# Mutational analysis of a minibinder against a staphylococcal CI-like repressor

The target was a phage-associated CI-like repressor from Staphylococcus.

Target sequence: MSFSKRMKQSREKQGITLAELGRKIGKTEATVQRYESGNIKNLKNDTIENIASALNVNPAYLMGWIDEDPSNEDTIAAHLDGNDFTEEELAEIRKYANYVREQHRKMQGE

Starting binder sequence: SLAARRLRVLRRQYLNEMKEVLGTSRTADELRRGAKRAGEKYERLVAEQGLDMRRFRRFARRVRPIVMEVAWAMASQ

The predicted pose of the binder on its target:
């Protein structure tokens, strides 16, 4: 499934129009339509992030790096409540990932 | 059970390897490749040992988004 398809499915799931999404990300309706048609080869990362934020999805989902929409946290948590691992294990890697992300941000500022 | 205990060991090892990928990768591409390699390695180990793949994948589905958000942050520079 392409970026354009994942974007369109996410927008339709939210029940918002091309024009509404355009307003949220500072683009025209025509531009948003082009994004969803698959005619764009080189979307800027800022644009991808704005789209993800407007659609309340993870940019990694739009990029196809993960298979599920992690913004659906309540459903995922309910799915995993009876499983064989603890939230401590997830909190451990979440904390470390945040640390790595912050170190990366600092290196970019220098 | 022994099977459940062995699965928990593999999950811990997978988690530790994903943390190592986070700590040693310098680019988004390195991070993504390392995470993919770790996932494939541990799925293979789970399969080879006849362990519960659905339970492993359930855990991996929680870990991968956390790691991929870092890859996205690296790619966004």

Nothing was measured experimentally; all structures and effects on binding are computational predictions.

## 1. A71W

A71W was predicted to be highly damaging relative to the starting design, the initial baseline. A71, in binder helix 3, had rested against target W65, and the variant could not be placed reliably on the target. The site probably had room for a methyl group but not an indole.

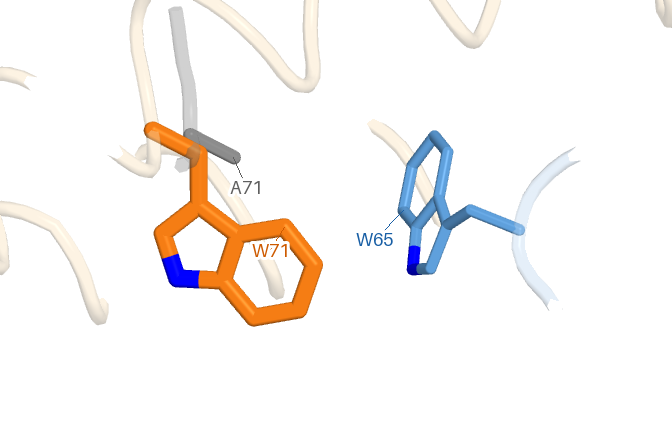
Binder mutation A71W is shown near target W65, with the old side chain gray, the new one orange and target residues blue. The close-ups each come from a single predicted structure, whose polar contacts are dashed; the text goes by what most predictions agree on, which may be fewer bonds.

## 2. R32M+M68W

This pair was expected to reduce affinity. In binder helix 2, M32 still lay against target W65. In helix 3, W68 kept target I66 but exchanged W65 for A60 and P70. Despite some new contacts elsewhere, binder R64 and E69 lost their hydrogen bonds to the target W65 backbone and N58, respectively. Neither mutation could be blamed individually.

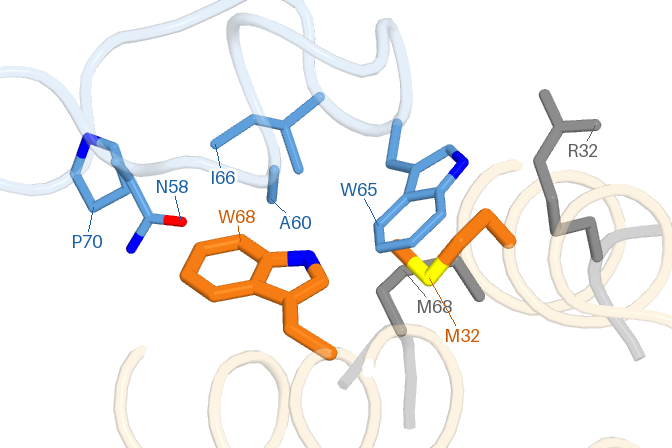
Binder mutations R32M+M68W are shown with target N58, A60, W65, I66 and P70.

## 3. R58D+A73P

R58D+A73P, both in helix 3, was computed to be unfavorable. Binder R58 had only grazed target F85, and D58 found no lasting partner. Binder P73 stayed against target R101 and added a backbone hydrogen bond to Q108, but binder R62 lost its salt bridge to target E87, and binder E69 its hydrogen bond to target N58. Proline may have distorted the helix, although its effect was not isolated.

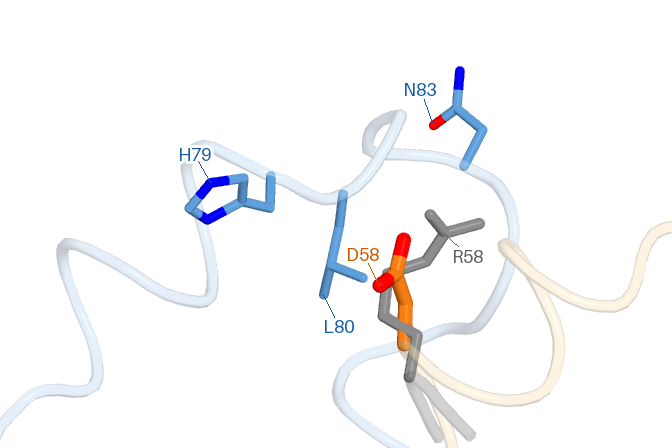
Binder mutation R58D is shown with target H79, L80 and N83.

## 4. E69R

The charge reversal E69R, in helix 3, was expected to enhance affinity and became the baseline. The glutamate had formed a hydrogen bond to target N58 and a salt bridge to R101. Arginine instead paired with target E49 and lay against P59, while the backbone of binder P65 gained a hydrogen bond to target N58. These gains apparently outweighed the cost of placing a positive charge near target R101.

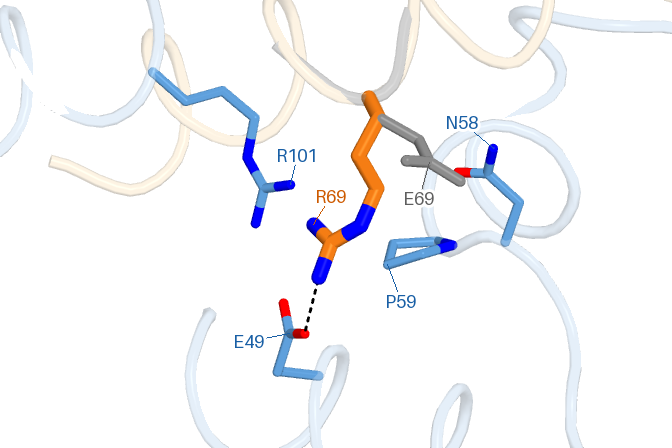
Binder mutation E69R is shown with target E49, N58, P59 and R101.

## 5. W72Y

Against the new baseline, W72Y was predicted to be damaging. The helix 3 tryptophan had occupied a largely hydrophobic patch formed by target N45, I48, P59, M63 and W65, with a hydrogen bond to E49. Tyrosine covered much the same surface but bonded to the target N45 backbone instead. Its hydroxyl may have been poorly suited to these mostly nonpolar surroundings.

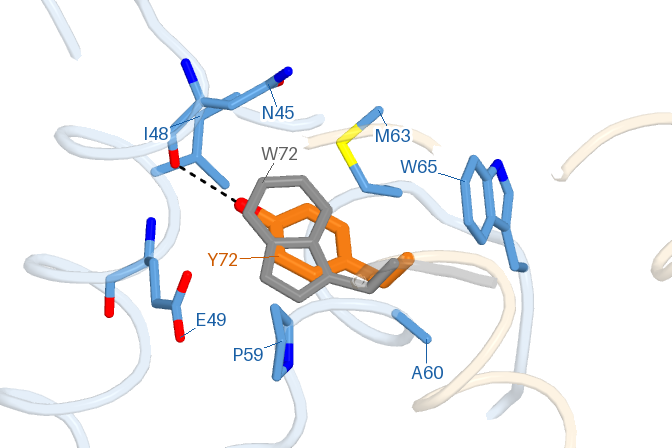
Binder mutation W72Y is shown with target N45, I48, E49, P59, M63 and W65.

## 6. K19F+W72Y

Combining K19F with W72Y was computed to be strongly unfavorable, and no reliable bound arrangement emerged. In helix 1, binder K19 had formed a salt bridge with target E92 while lying along I93 and Y96. Phenylalanine cannot supply that charge, which plausibly added to the penalty of W72Y alone.

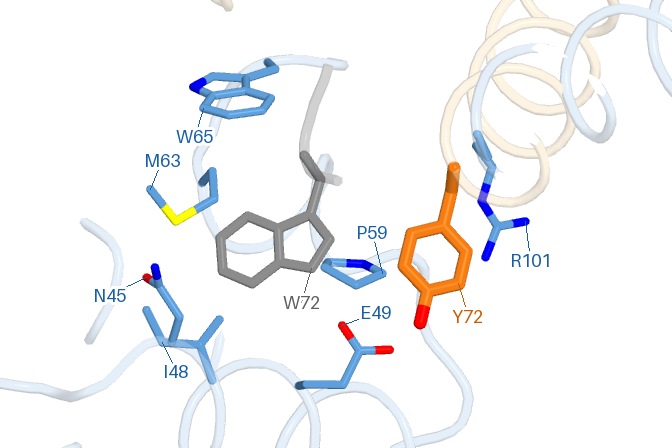
Binder mutation W72Y, with the variant superimposed on the earlier design's pose, is shown with target N45, I48, E49, P59, M63, W65 and R101.

## 7. R58K

R58K was predicted to be tolerated, but was not carried forward. In the baseline, binder R58 formed a salt bridge with target D81, whereas the lysine merely brushed target A77. That bridge therefore seemed to contribute little.

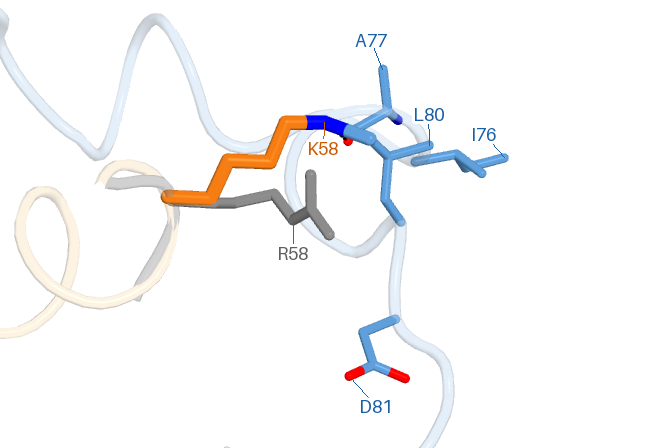
Binder mutation R58K is shown with target I76, A77, L80 and D81.

## 8. R32Y

R32Y was expected to reduce affinity sharply. Both side chains reached from helix 2 to target W65, so the contacts did not explain the result. Arginine can form a cation–π interaction with an indole ring, and losing one is a possible cause.

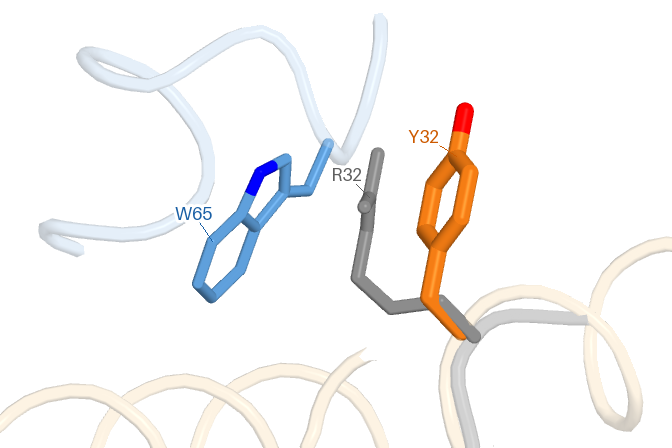
Binder mutation R32Y is shown with target W65.

## 9. R61K

The conservative helix 3 mutation R61K was computed to be neutral, and the baseline was kept. Arginine had no persistent partner, while lysine formed a salt bridge with target E68. Such pairs often add little when exposed, because water competes for both charges.

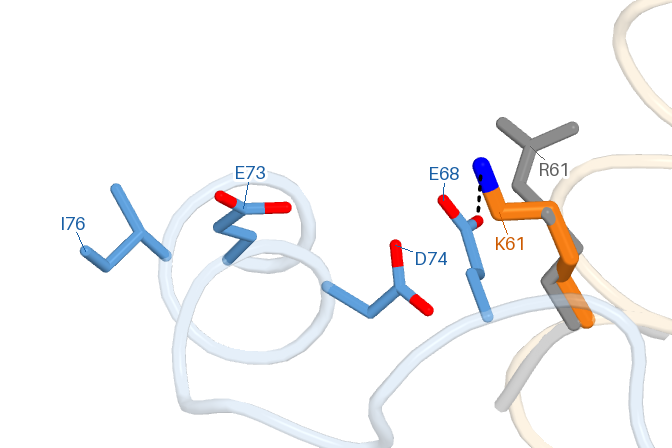
Binder mutation R61K is shown with target E68, E73, D74 and I76.

## 10. L15W+R61N

L15W+R61N was predicted to be severely damaging. In helix 1, binder L15 had sat against target E89 and I93, whereas tryptophan met I93 and Y96. Binder R12 lost its salt bridge to target E92, and binder L22 and F59 lost contact with target I93 and E89, respectively. Binder position 61 remained unengaged, so crowding by tryptophan was the likelier cause, though it was not tested alone.

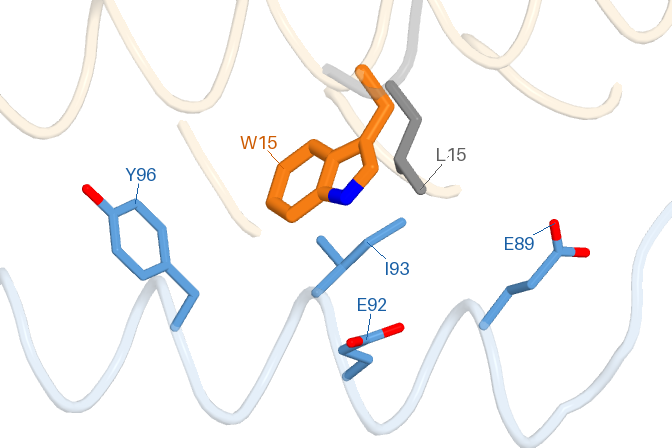
Binder mutation L15W is shown with target E89, E92, I93 and Y96.

## 11. V67I

Affinity was expected to remain about the same with V67I, which was not adopted. The extra carbon in helix 3 turned a marginal contact with target I93 into closer packing, and binder R62 reached target P70, but neither brought an evident benefit.

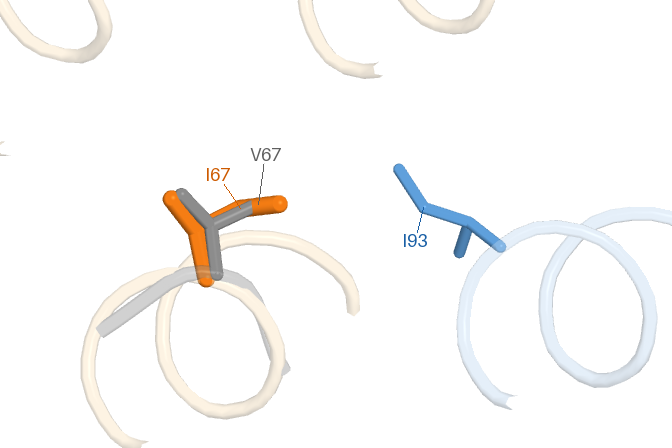
Binder mutation V67I is shown with target I93.

## 12. R58P+R69K

This variant was computed to be unfavorable. Binder P58 lost the salt bridge to target D81. Binder K69 lost both the bridge to target E49 and the contact with P59, only skimming N58 and R101. Since R58K had given up the first bridge harmlessly, the shorter reach of lysine or a proline within helix 3 offered better explanations.

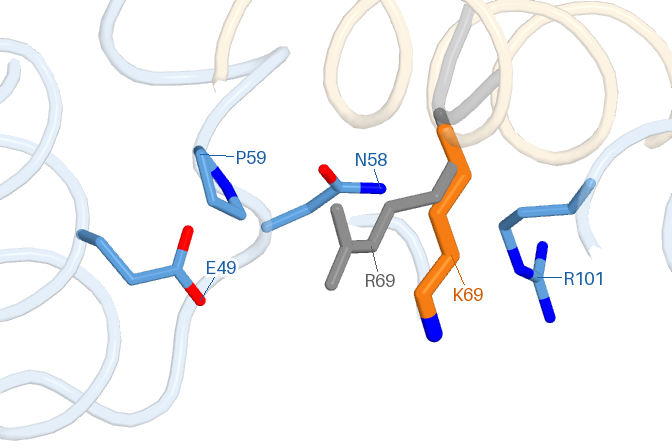
Binder mutation R69K is shown with target E49, N58, P59 and R101.

## 13. R32M+W72L

A large reduction in affinity was expected for R32M+W72L. Binder M32 remained against target W65, while binder L72 kept target N45, P59 and W65 but lost I48, M63 and the hydrogen bond to E49. The salt bridge from binder R69 to target E49 also disappeared. Poorer coverage of the hydrophobic patch and removal of binder R32 could both have contributed.

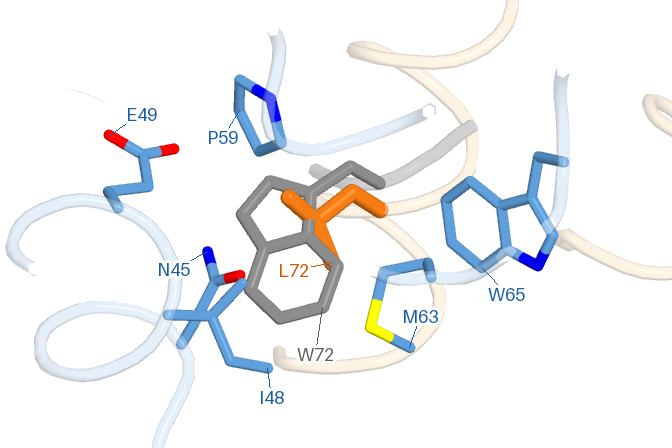
Binder mutation W72L is shown with target N45, I48, E49, P59, M63 and W65.

## 14. W72F+A75I

W72F+A75I was predicted to be advantageous, and both mutations joined E69R in the baseline. Binder F72 gave up the hydrogen bond to target E49 but packed against that residue and the whole hydrophobic patch. In the binder's C-terminal loop, A75 had scarcely reached target N45 and W65; I75 lay against both and formed a backbone hydrogen bond to N45. Better nonpolar packing may have outweighed the contacts lost by binder S76 and Q77, but the two mutations' contributions were not separated.

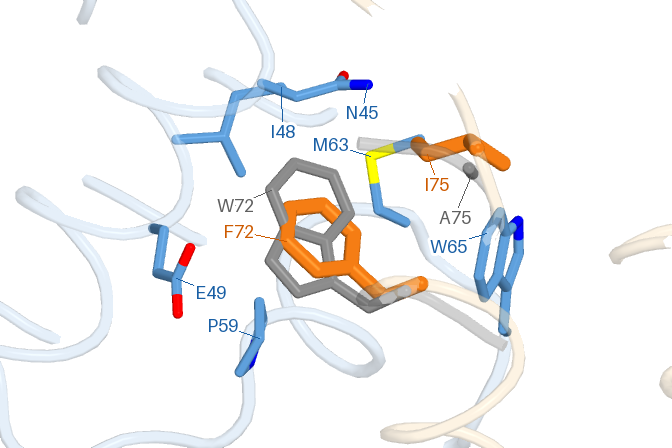
Binder mutations W72F+A75I are shown with target N45, I48, E49, P59, M63 and W65.

## 15. F72I

F72I was predicted to be tolerated, and phenylalanine stayed in the baseline. Isoleucine touched the same target residues, including I48 and M63, which leucine had missed in a different background, and added a backbone hydrogen bond to target N45. An aromatic ring thus appeared dispensable here, provided the patch remained covered.

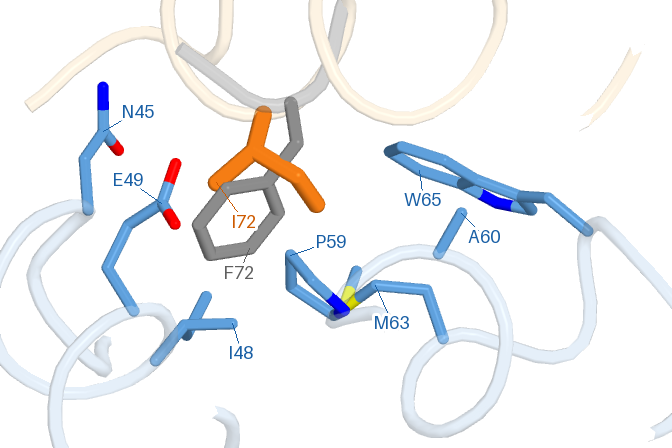
Binder mutation F72I is shown with target N45, I48, E49, P59, M63 and W65.

## 16. L15I+R69S

Together, L15I and R69S were expected to reduce affinity. Binder I15 kept target I93 but lost E89, and binder R12 lost its salt bridge to target E92. In this baseline, binder R69 no longer paired with target E49 but stretched across N58, P59 and R101, whereas serine hardly reached N58. Lost contacts at either site could account for the result.

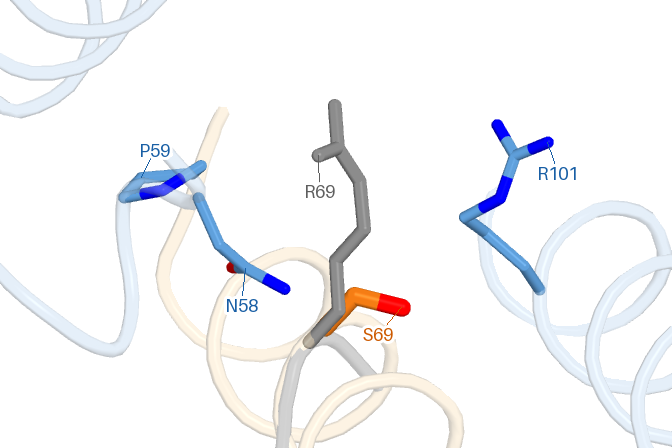
Binder mutation R69S is shown with target N58, P59 and R101.

## 17. F72A

The truncation F72A was computed to be unfavorable. Alanine formed a backbone hydrogen bond to target N45 but packed only against P59, and binder I75 lost its own bond to target N45. Leaving most of the hydrophobic patch uncovered was the probable cause.

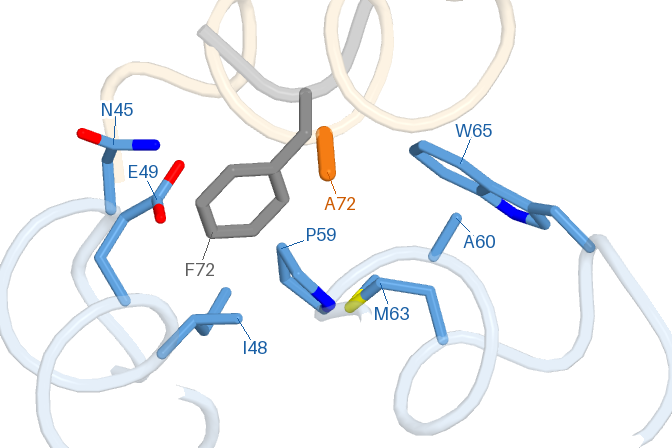
Binder mutation F72A is shown with target N45, I48, E49, P59, M63 and W65.

## Final design and target preferences

The best design was variant 14, carrying E69R+W72F+A75I. It was predicted to be far more favorable than the starting design, and its interface was modelled with confidence.

Final binder sequence: SLAARRLRVLRRQYLNEMKEVLGTSRTADELRRGAKRAGEKYERLVAEQGLDMRRFRRFARRVRPIVMRVAFAMISQ

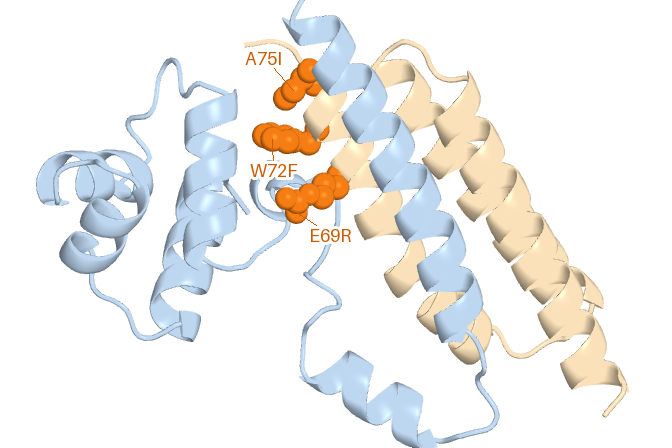
The final complex is shown with the target pale blue, the binder pale orange and the side chains changed by E69R+W72F+A75I as orange spheres.

The predictions favored a substantial nonpolar side chain at binder position 72, covering target I48, P59, M63 and W65. Phenylalanine and isoleucine served comparably when accompanied by binder I75. At binder position 69 they favored arginine, perhaps as much for its reach as for its charge, since its salt bridge did not persist. Beside target W65, the preferred binder residues were a small A71 and a positively charged R32.

Along the target helix bearing E89, E92, I93 and Y96, the favored designs kept aliphatic binder residues L15, L22 and I66 against target I93, with binder R11, R12 and K19 pairing with the glutamates. Salt bridges from binder positions 58 and 61, and extra bulk at 67, made little predicted difference.

The predictions argued against tryptophan at binder position 71, tyrosine at 32 or 72, and alanine at 72. On the weaker evidence of paired mutations, they also disfavored prolines in helix 3, aromatic residues at 15, 19 or 68, methionine at 32, leucine at 72, and lysine or serine at 69.